Designing a minibinder against a Gloeobacter HEAT repeat protein

The target was an oxidoreductase/HEAT repeat-containing protein from Gloeobacter kilaueensis, possibly a single domain of it, and the starting design was a helical minibinder of 79 residues. All structures and outcomes here were computed, and none was measured in a laboratory.

Target sequence: MQEDRVRRSVPFVLLAFYIAVLPVRAQSVEQTRIASLSARLSDPDVRSRQQAVTALKYMGAAAKEALPALQNAIERDPDMNVRMGAVRAVGNLKAAAREAVPSLVFALRDNQACLRQVAAMALGLIGPDARGASAALMALRQDSDPLVRHSAEDAIARIGGH

Starting design: MSAELARTLDELWLAADEAEKEALRRLYPILQEVEEDGIDPLEISEEDFERRVRRFAADDEQAERIRELFEEVRRRARR

Here is the predicted structure of the unmutated complex.
Amino acid sequence: MQEDRVRRSVPFVLLAFYIAVLPVRAQSVEQTRIASLSARLSDPDVRSRQQAVTALKYMGAAAKEALPALQNAIERDPDMNVRMGAVRAVGNLKAAAREAVPSLVFALRDNQACLRQVAAMALGLIGPDARGASAALMALRQDSDPLVRHSAEDAIARIGGH
Amino acid sequence: MSAELARTLDELWLAADEAEKEALRRLYPILQEVEEDGIDPLEISEEDFERRVRRFAADDEQAERIRELFEEVRRRARR
Repeated sequence: MQEDRVRRSVPFVLLAFYIAVLPVRAQSVEQTRIASLSARLSDPDVRSRQQAVTALKYMGAAAKEALPALQNAIERDPDMNVRMGAVRAVGNLKAAAREAVPSLVFALRDNQACLRQVAAMALGLIGPDARGASAALMALRQDSDPLVRHSAEDAIARIGGH
Repeated sequence: MSAELARTLDELWLAADEAEKEALRRLYPILQEVEEDGIDPLEISEEDFERRVRRFAADDEQAERIRELFEEVRRRARR
């Protein structure tokens, strides 16, 4: 009787503490990795930046904290592959990347057709929260590149332009 | 898209010549369609994949490059 009451009270209190502590520790390790990867997006070595953007693509929703670094890469990185990887990383966040829609619209005017293509695809992956890009995507229906035209049409359909 | 598939596509892109990049640009929307249709890209039938390739490839040579790249993607993603 007494042992059962103590046992239930003690395990419950310890379990509640464990639950509260464990999620915080897991978040801290992940936040440290995201901060490290975000800092590497400014590394002078292009291979380091390419590896960082690729790693961020795999982290799912947790990579949302890297959005400012990804947006900067989209708009300013001199390397096409870093810009393209950052666009794709943003697209993989789907609706969670809503705040990056202006940076993706910027990429729709990139001089590289592959960049314009993946930017349109990323806007489509974000879905209806990318509706602010509708006018820019409609302009891309006249793009010289057929894959850009296709990706723009697909993105318009996905953001709710049926 | 799985992390393994996405990593493989990135590796192929970074090593690709211009013709391979043009094929990869077409492979991307094919795989996106497959996933959106609820099909595991690693399990798509050869017939279904070929139908999609024909909509995106500019000619038979590019269709062959897309198919070869996809075979390599599947091989690497399963390692």

The binder lay across a largely helical surface. On its first helix, Ala6 and Arg7 met target Tyr58, Asp10 formed salt bridges with target Lys57 and Arg88, and Trp13 and Leu14 sat by target Asn81. On its second, Arg25 paired with target Asp145, Arg26 touched target Leu147, Tyr28 rested on target Arg88, and Glu36 paired with target Arg158. Phe56, on the third, reached target His150.

Every swap below is in the binder and was made on the current lead, the best design up to that point, which was also the standard of comparison.

1. The first candidate combined Arg7→Lys and Phe56→Leu. Arg7 had packed on target Tyr58, with a backbone hydrogen bond, and Phe56 on target His150. Predicted affinity was higher, and this became the current lead. Both replacements kept the packing, the hydrogen bond disappeared, and binder Tyr28 gained contact with target Met121. Smaller side chains may have let the helices settle closer.

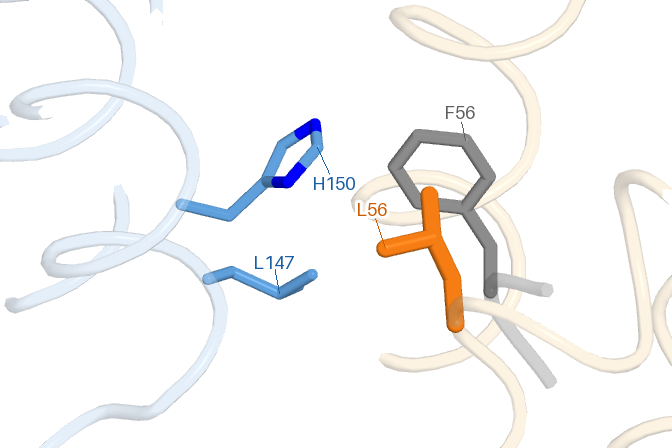
Phe56→Leu near target Leu147 and His150, with the old side chain gray, the new one orange and target residues blue. Only one of the repeated predictions is pictured each time, with dashes for its possible hydrogen bonds; the text counts only contacts that most of the models share.

2. Next came Arg26→Tyr, Tyr28→His and Glu64→Arg. Arg26 had touched target Leu147, Tyr28 had covered target Arg88 and Met121, and Glu64 had no lasting contact. The set was predicted to be tolerated, without displacing the lead. The packing partners stayed the same, and His28 added a hydrogen bond to target Arg88 for no evident gain.

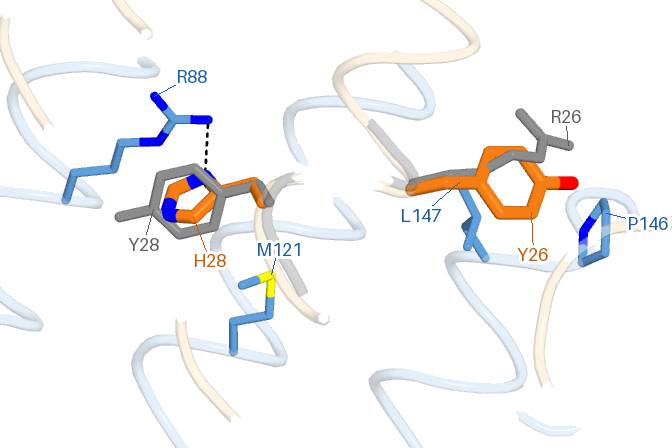
Tyr28→His and Arg26→Tyr with target Arg88, Met121, Pro146 and Leu147.

3. Leu14→Arg and Tyr28→Ala replaced residues lying against target Asn81 and against target Arg88 and Met121, respectively. The pair was predicted to be severely damaging, and no reliable binding arrangement emerged. Losing the ring probably uncovered target Met121, although a new charge at position 14 could also have been responsible.

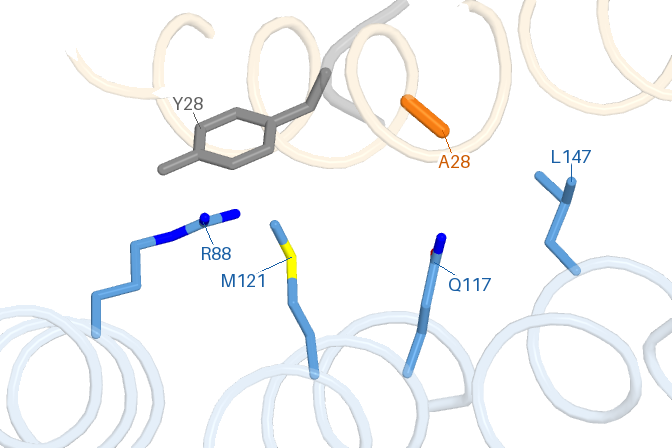
Tyr28→Ala with target Arg88, Gln117, Met121 and Leu147.

4. Asp10→Glu lengthened the acid that bridged target Lys57 and Arg88 and hydrogen-bonded to target Tyr58, while Arg55→Leu changed a residue with no regular partner. Predicted affinity was far lower, and the binder's placement became uncertain. Glutamate preserves the charge, so if position 10 was the cause, reach mattered too.

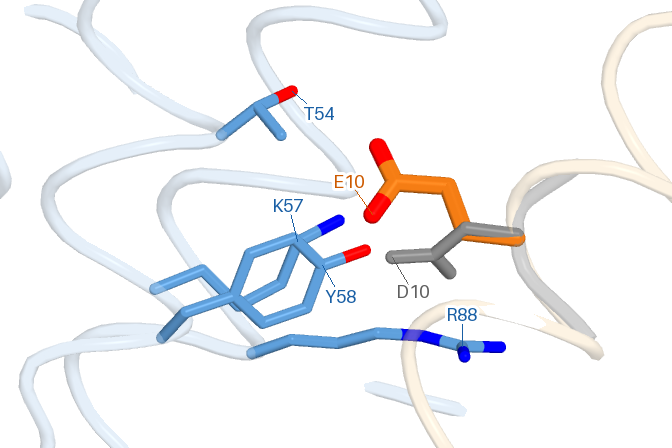
Asp10→Glu, overlaid on the earlier pose, with target Thr54, Lys57, Tyr58 and Arg88.

5. This candidate carried Ala3→Leu, Leu14→Ala and Tyr28→His. Ala3 had grazed target Tyr58, Leu14 had met target Asn81, and Tyr28 had covered target Arg88 and Met121. The combination was predicted to be very harmful, leaving no dependable pose. Since His28 had been accommodated in candidate 2, suspicion fell on the first helix, perhaps on the lost bulk of Leu14.

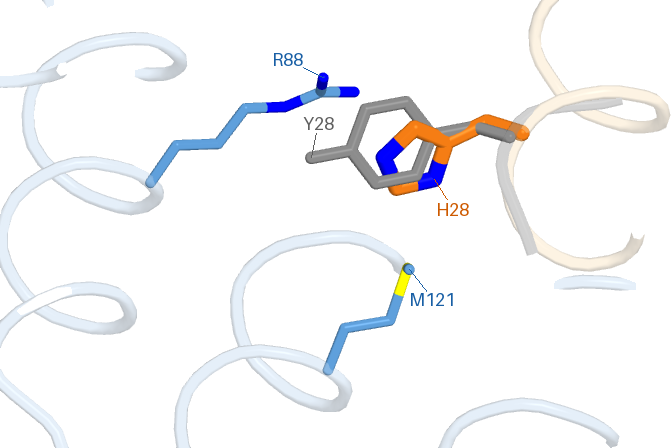
Tyr28→His, overlaid on the earlier pose, with target Arg88 and Met121.

6. Thr8→Ala and Asp17→Asn, both without stable contacts, accompanied Tyr28→His and Pro29→Val. Tyr28 had packed on target Arg88 and Met121, and Pro29 on that same methionine. These swaps were predicted to be advantageous, and all entered the current lead. His28 kept its partners, while Val29 spread across target Gln117, Met121 and Leu147. Binder Gln32 now met target Met121 and Leu125, and binder Glu33 hydrogen-bonded to target His150. Removing a proline plausibly regularized the second helix, though that swap was not tested alone.

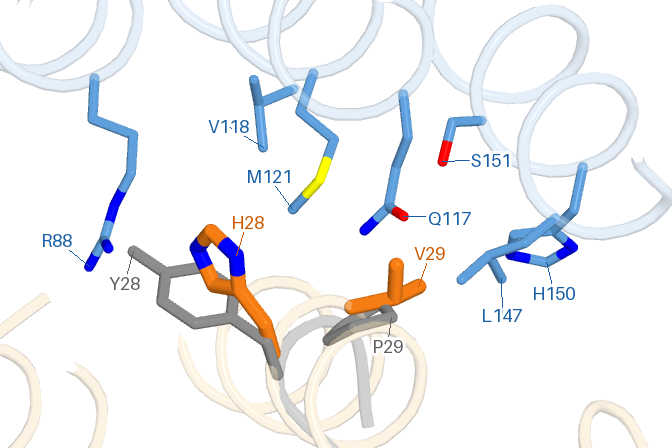
Pro29→Val and Tyr28→His with target Arg88, Gln117, Met121, Leu147 and His150.

7. The second helix received Arg25→Tyr, Arg26→Met, His28→Val and Val29→Trp. Arg25 had bonded to target Gln117 and Asp145, and the other three had packed among target Arg88, Gln117, Met121 and Leu147. Predicted affinity fell. The binder took a different pose, with Tyr25 near target Leu125 and Arg158, Met26 on target Lys94, Val28 on target Met121, and Trp29 among target Arg88, Asn92 and Met121. The new aromatic packing apparently could not repay the loss of the original contacts.

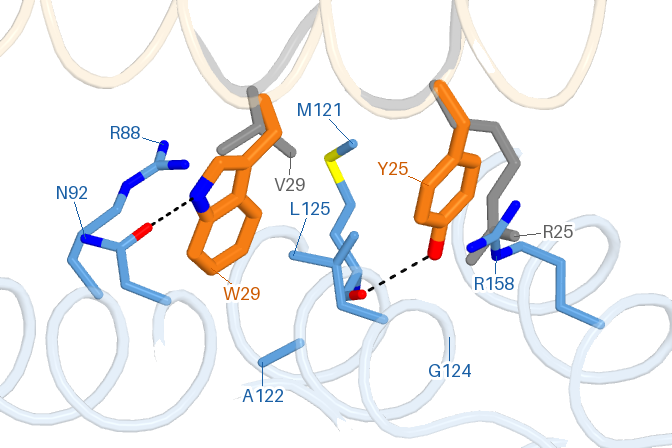
Arg25→Tyr and Val29→Trp, with the old binder overlaid on the new pose, near target Arg88, Asn92, Met121, Leu125 and Arg158.

8. Lys7→His, Trp13→Glu and Leu56→Ile were tried together. Lys7 had touched target Tyr58, Trp13 target Asn81, Met84 and Cys114, and Leu56 target Leu147 and His150. The result was predicted to be highly damaging, with no convincing complex. Putting a charge where an indole had covered sulfur-containing side chains was the likeliest cause.

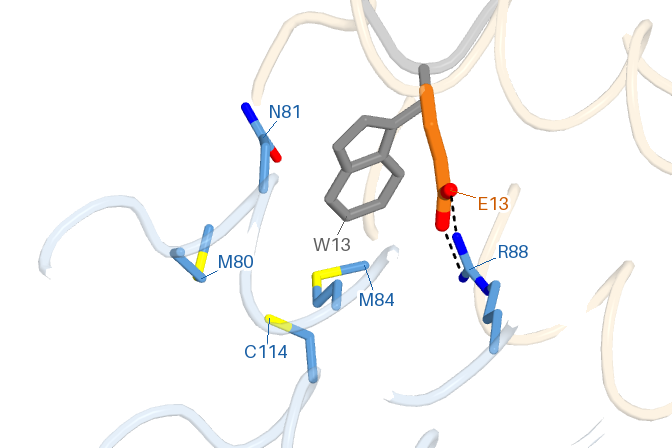
Trp13→Glu with target Met80, Asn81, Met84, Arg88 and Cys114.

9. Asp10→Gln neutralized the partner of target Lys57 and Arg88, and Leu14→Phe enlarged a residue that now only brushed target Asn81. Predicted affinity dropped steeply, and the binder found no settled position. An amide cannot form salt bridges, which may explain the drop, but the phenylalanine may also have fitted poorly.

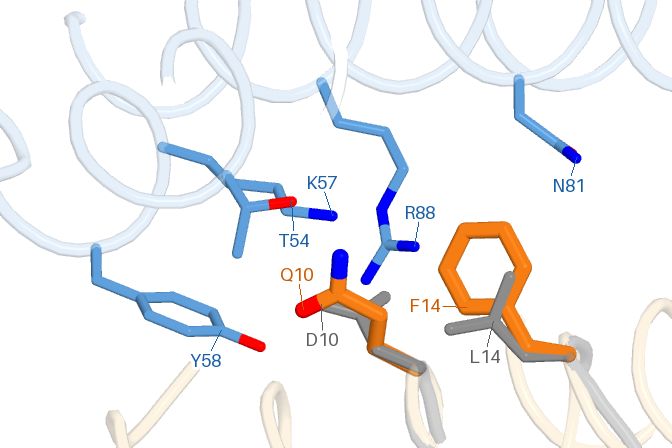
Asp10→Gln and Leu14→Phe, overlaid on the earlier pose, with target Lys57, Tyr58, Asn81 and Arg88.

10. The swaps here were Lys7→Glu, Asp10→Met, His28→Asn and Arg55→Gln. In that order, the old residues had met target Tyr58, the Lys57 and Arg88 pair, Arg88 and Met121, and, faintly, His150. Together they were predicted to be strongly harmful. No trustworthy pose remained, and the missing acid at position 10 was one plausible cause among several.

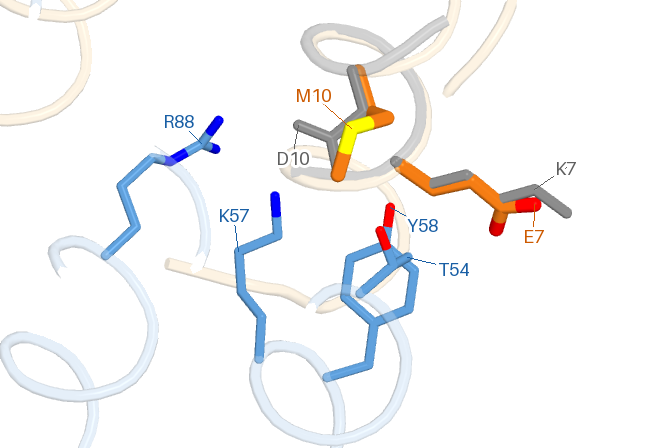
Asp10→Met and Lys7→Glu, overlaid on the earlier pose, with target Thr54, Lys57, Tyr58 and Arg88.

11. Asp10→Glu, Leu14→Phe, His28→Arg and Leu56→Ile altered the salt bridges to target Lys57 and Arg88, a slight touch on target Asn81, and packing on target Arg88, Met121, Leu147 and His150. Predicted affinity was much lower, with no well-defined complex. Besides the longer acid, an arginine beside target Arg88 could have introduced repulsion.

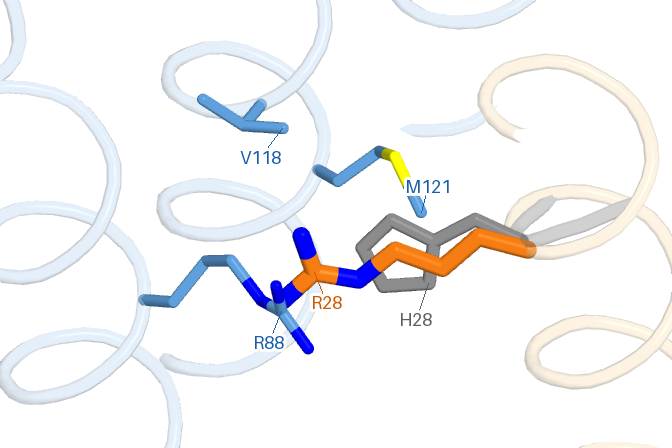
His28→Arg, overlaid on the earlier pose, with target Arg88, Val118 and Met121.

12. Glu61→Ala and Leu69→Phe changed fourth-helix residues that had no consistent contact with the target. They were predicted to be harmless, and the lead stood. Neither replacement engaged the target, which probably explains the level result.

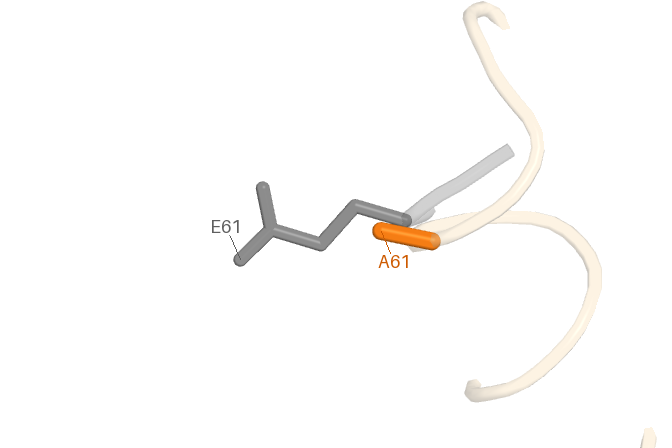
Glu61→Ala, with no target residue near enough to be drawn.

13. Glu61→Ala returned alongside Ala6→Glu and Gln32→Arg. Ala6 had skimmed target Tyr58 and Arg88, and Gln32 had rested on target Met121 and Leu125. The set was predicted to be helpful and became the current lead. Glu6 formed a salt bridge with target Arg88, hydrogen-bonded to target Asn92, and packed on target Lys57 and Tyr58. Arg32 kept the old packing and also bonded to target Asn92. These gains seemingly outweighed hydrogen bonds lost from binder Trp13 and Arg25, while Ala61 remained off the interface.

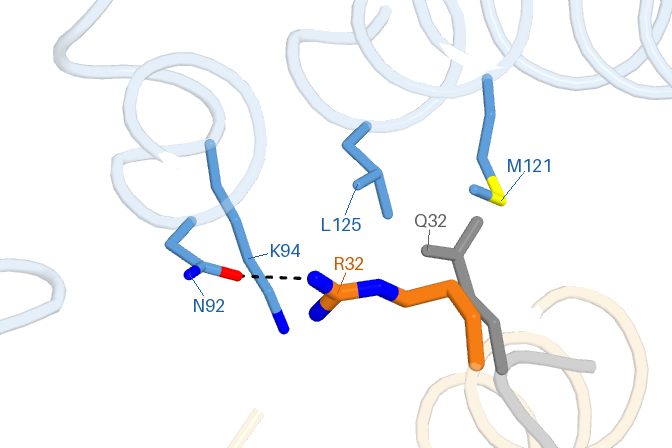
Gln32→Arg with target Asn92, Lys94, Met121 and Leu125.

14. Lys7→Tyr, Arg25→Thr, Arg26→Lys and Val29→Asn came next. Lys7 had met target Tyr58, the other three had packed on target Leu147, and Arg25 had also paired with target Asp145. The changes were predicted to be badly damaging, and the binder could not be placed with confidence. Threonine cannot keep that salt bridge, and asparagine is a poor cover for leucine, so either may have contributed.

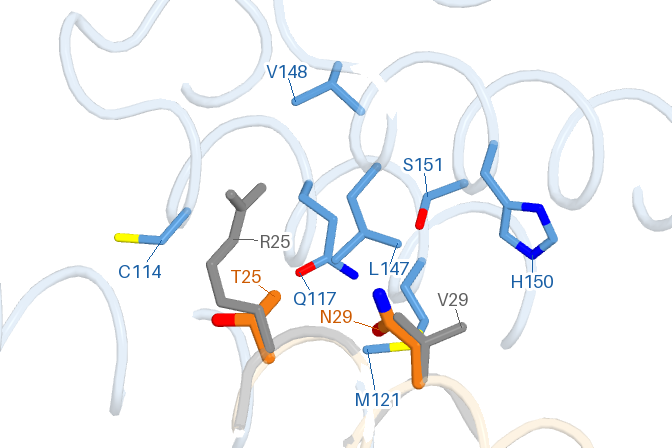
Arg25→Thr and Val29→Asn, overlaid on the earlier pose, with target Cys114, Gln117, Met121 and Leu147.

15. Glu33→Leu and Glu36→Gln removed neighboring acids. Glu33 had hydrogen-bonded to target His150 while lying near the like-charged target Asp154, and Glu36 had formed a salt bridge with target Lys94. Predicted affinity was lower. Leu33 hardly reached the surface, Gln36 retained only its packing on target Leu125 and Arg158, and binder Leu56 lost target Leu147. Any relief of repulsion appeared too small to offset the lost interactions.

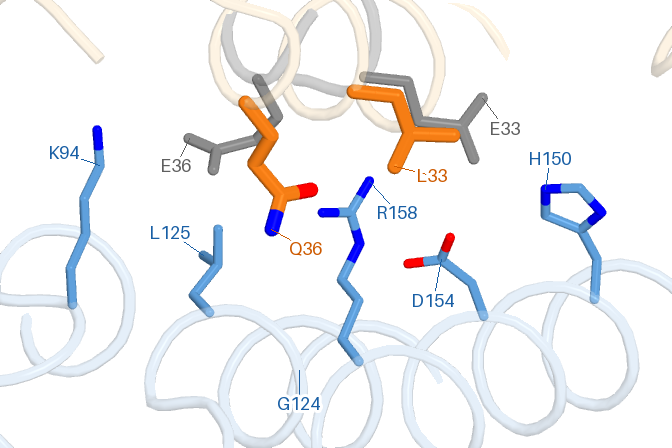
Glu36→Gln and Glu33→Leu with target Lys94, Leu125, His150, Asp154 and Arg158.

16. Ala3→Leu and Arg26→Tyr, at contacts with target Tyr58 and Leu147, were joined by Arg32→Ser, where arginine had engaged target Asn92, Met121 and Leu125. Predicted affinity was essentially unchanged, so the lead was kept. Leu3 and Tyr26 held the same partners, Ser32 gave up the hydrogen bond and most packing, and binder Trp13 bonded to target Asn81 again. Arg32 thus looked dispensable here, hinting that Glu6 had mattered more in candidate 13.

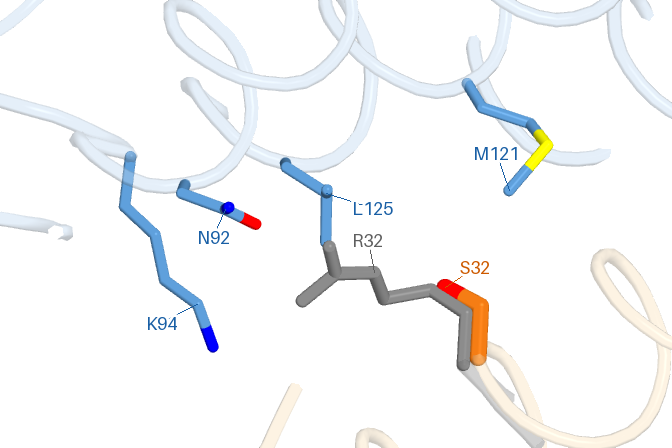
Arg32→Ser with target Asn92, Lys94, Met121 and Leu125.

17. Ala3→Leu and Arg26→Tyr, again at the target Tyr58 and Leu147 contacts, were combined with Gln62→Leu, which lay off the interface. The swaps were predicted to be tolerated but brought no advance and were not kept. Both contacts persisted and binder Val29 gained target Met121, while binder Leu56 lost target Leu147, perhaps an even trade.

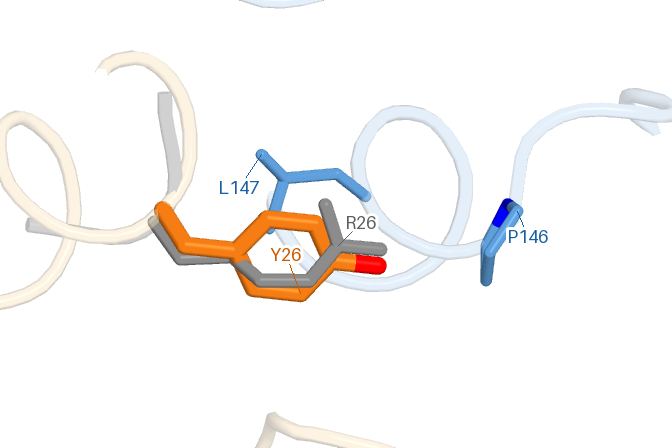
Arg26→Tyr with target Pro146 and Leu147.

Candidate 13 was the best design overall, with a confidently modelled interface and a predicted affinity far above that of the start. It carried Ala6→Glu, Arg7→Lys, Thr8→Ala, Asp17→Asn, Tyr28→His, Pro29→Val, Gln32→Arg, Phe56→Leu and Glu61→Ala.

Final design: MSAELEKALDELWLAANEAEKEALRRLHVILREVEEDGIDPLEISEEDFERRVRRLAADDAQAERIRELFEEVRRRARR

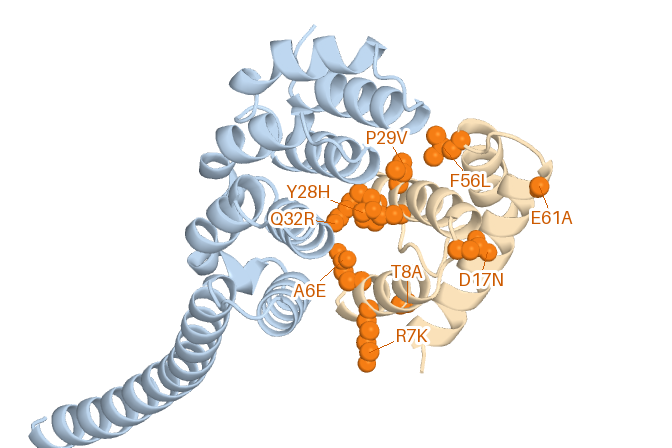
The final complex, with the target pale blue, the binder pale orange and side chains that differ from the start as orange spheres.

For this target, the predictions favor acids on the binder's first helix facing target Lys57 and Arg88, namely glutamate at position 6 and aspartate at 10. They favor nonpolar cover for target Met84, Met121 and Leu147, supplied by binder Trp13, a histidine or tyrosine ring at 28, Val29 and Leu56. They also favor keeping binder Arg25 by target Asp145, and binder Glu33 and Glu36 by target His150 and Lys94. Binder positions 3, 26 and 32 and the tested fourth-helix sites appeared more permissive.

The predictions argue against replacing binder Asp10, even with glutamate, or disturbing Trp13, Leu14 or Arg25, although the light contact made by Leu14 does not explain its apparent sensitivity. They also disfavor removing the ring at 28 or crowding the second helix with large aromatics. Because swaps always came in groups, these preferences for individual positions remain inferences.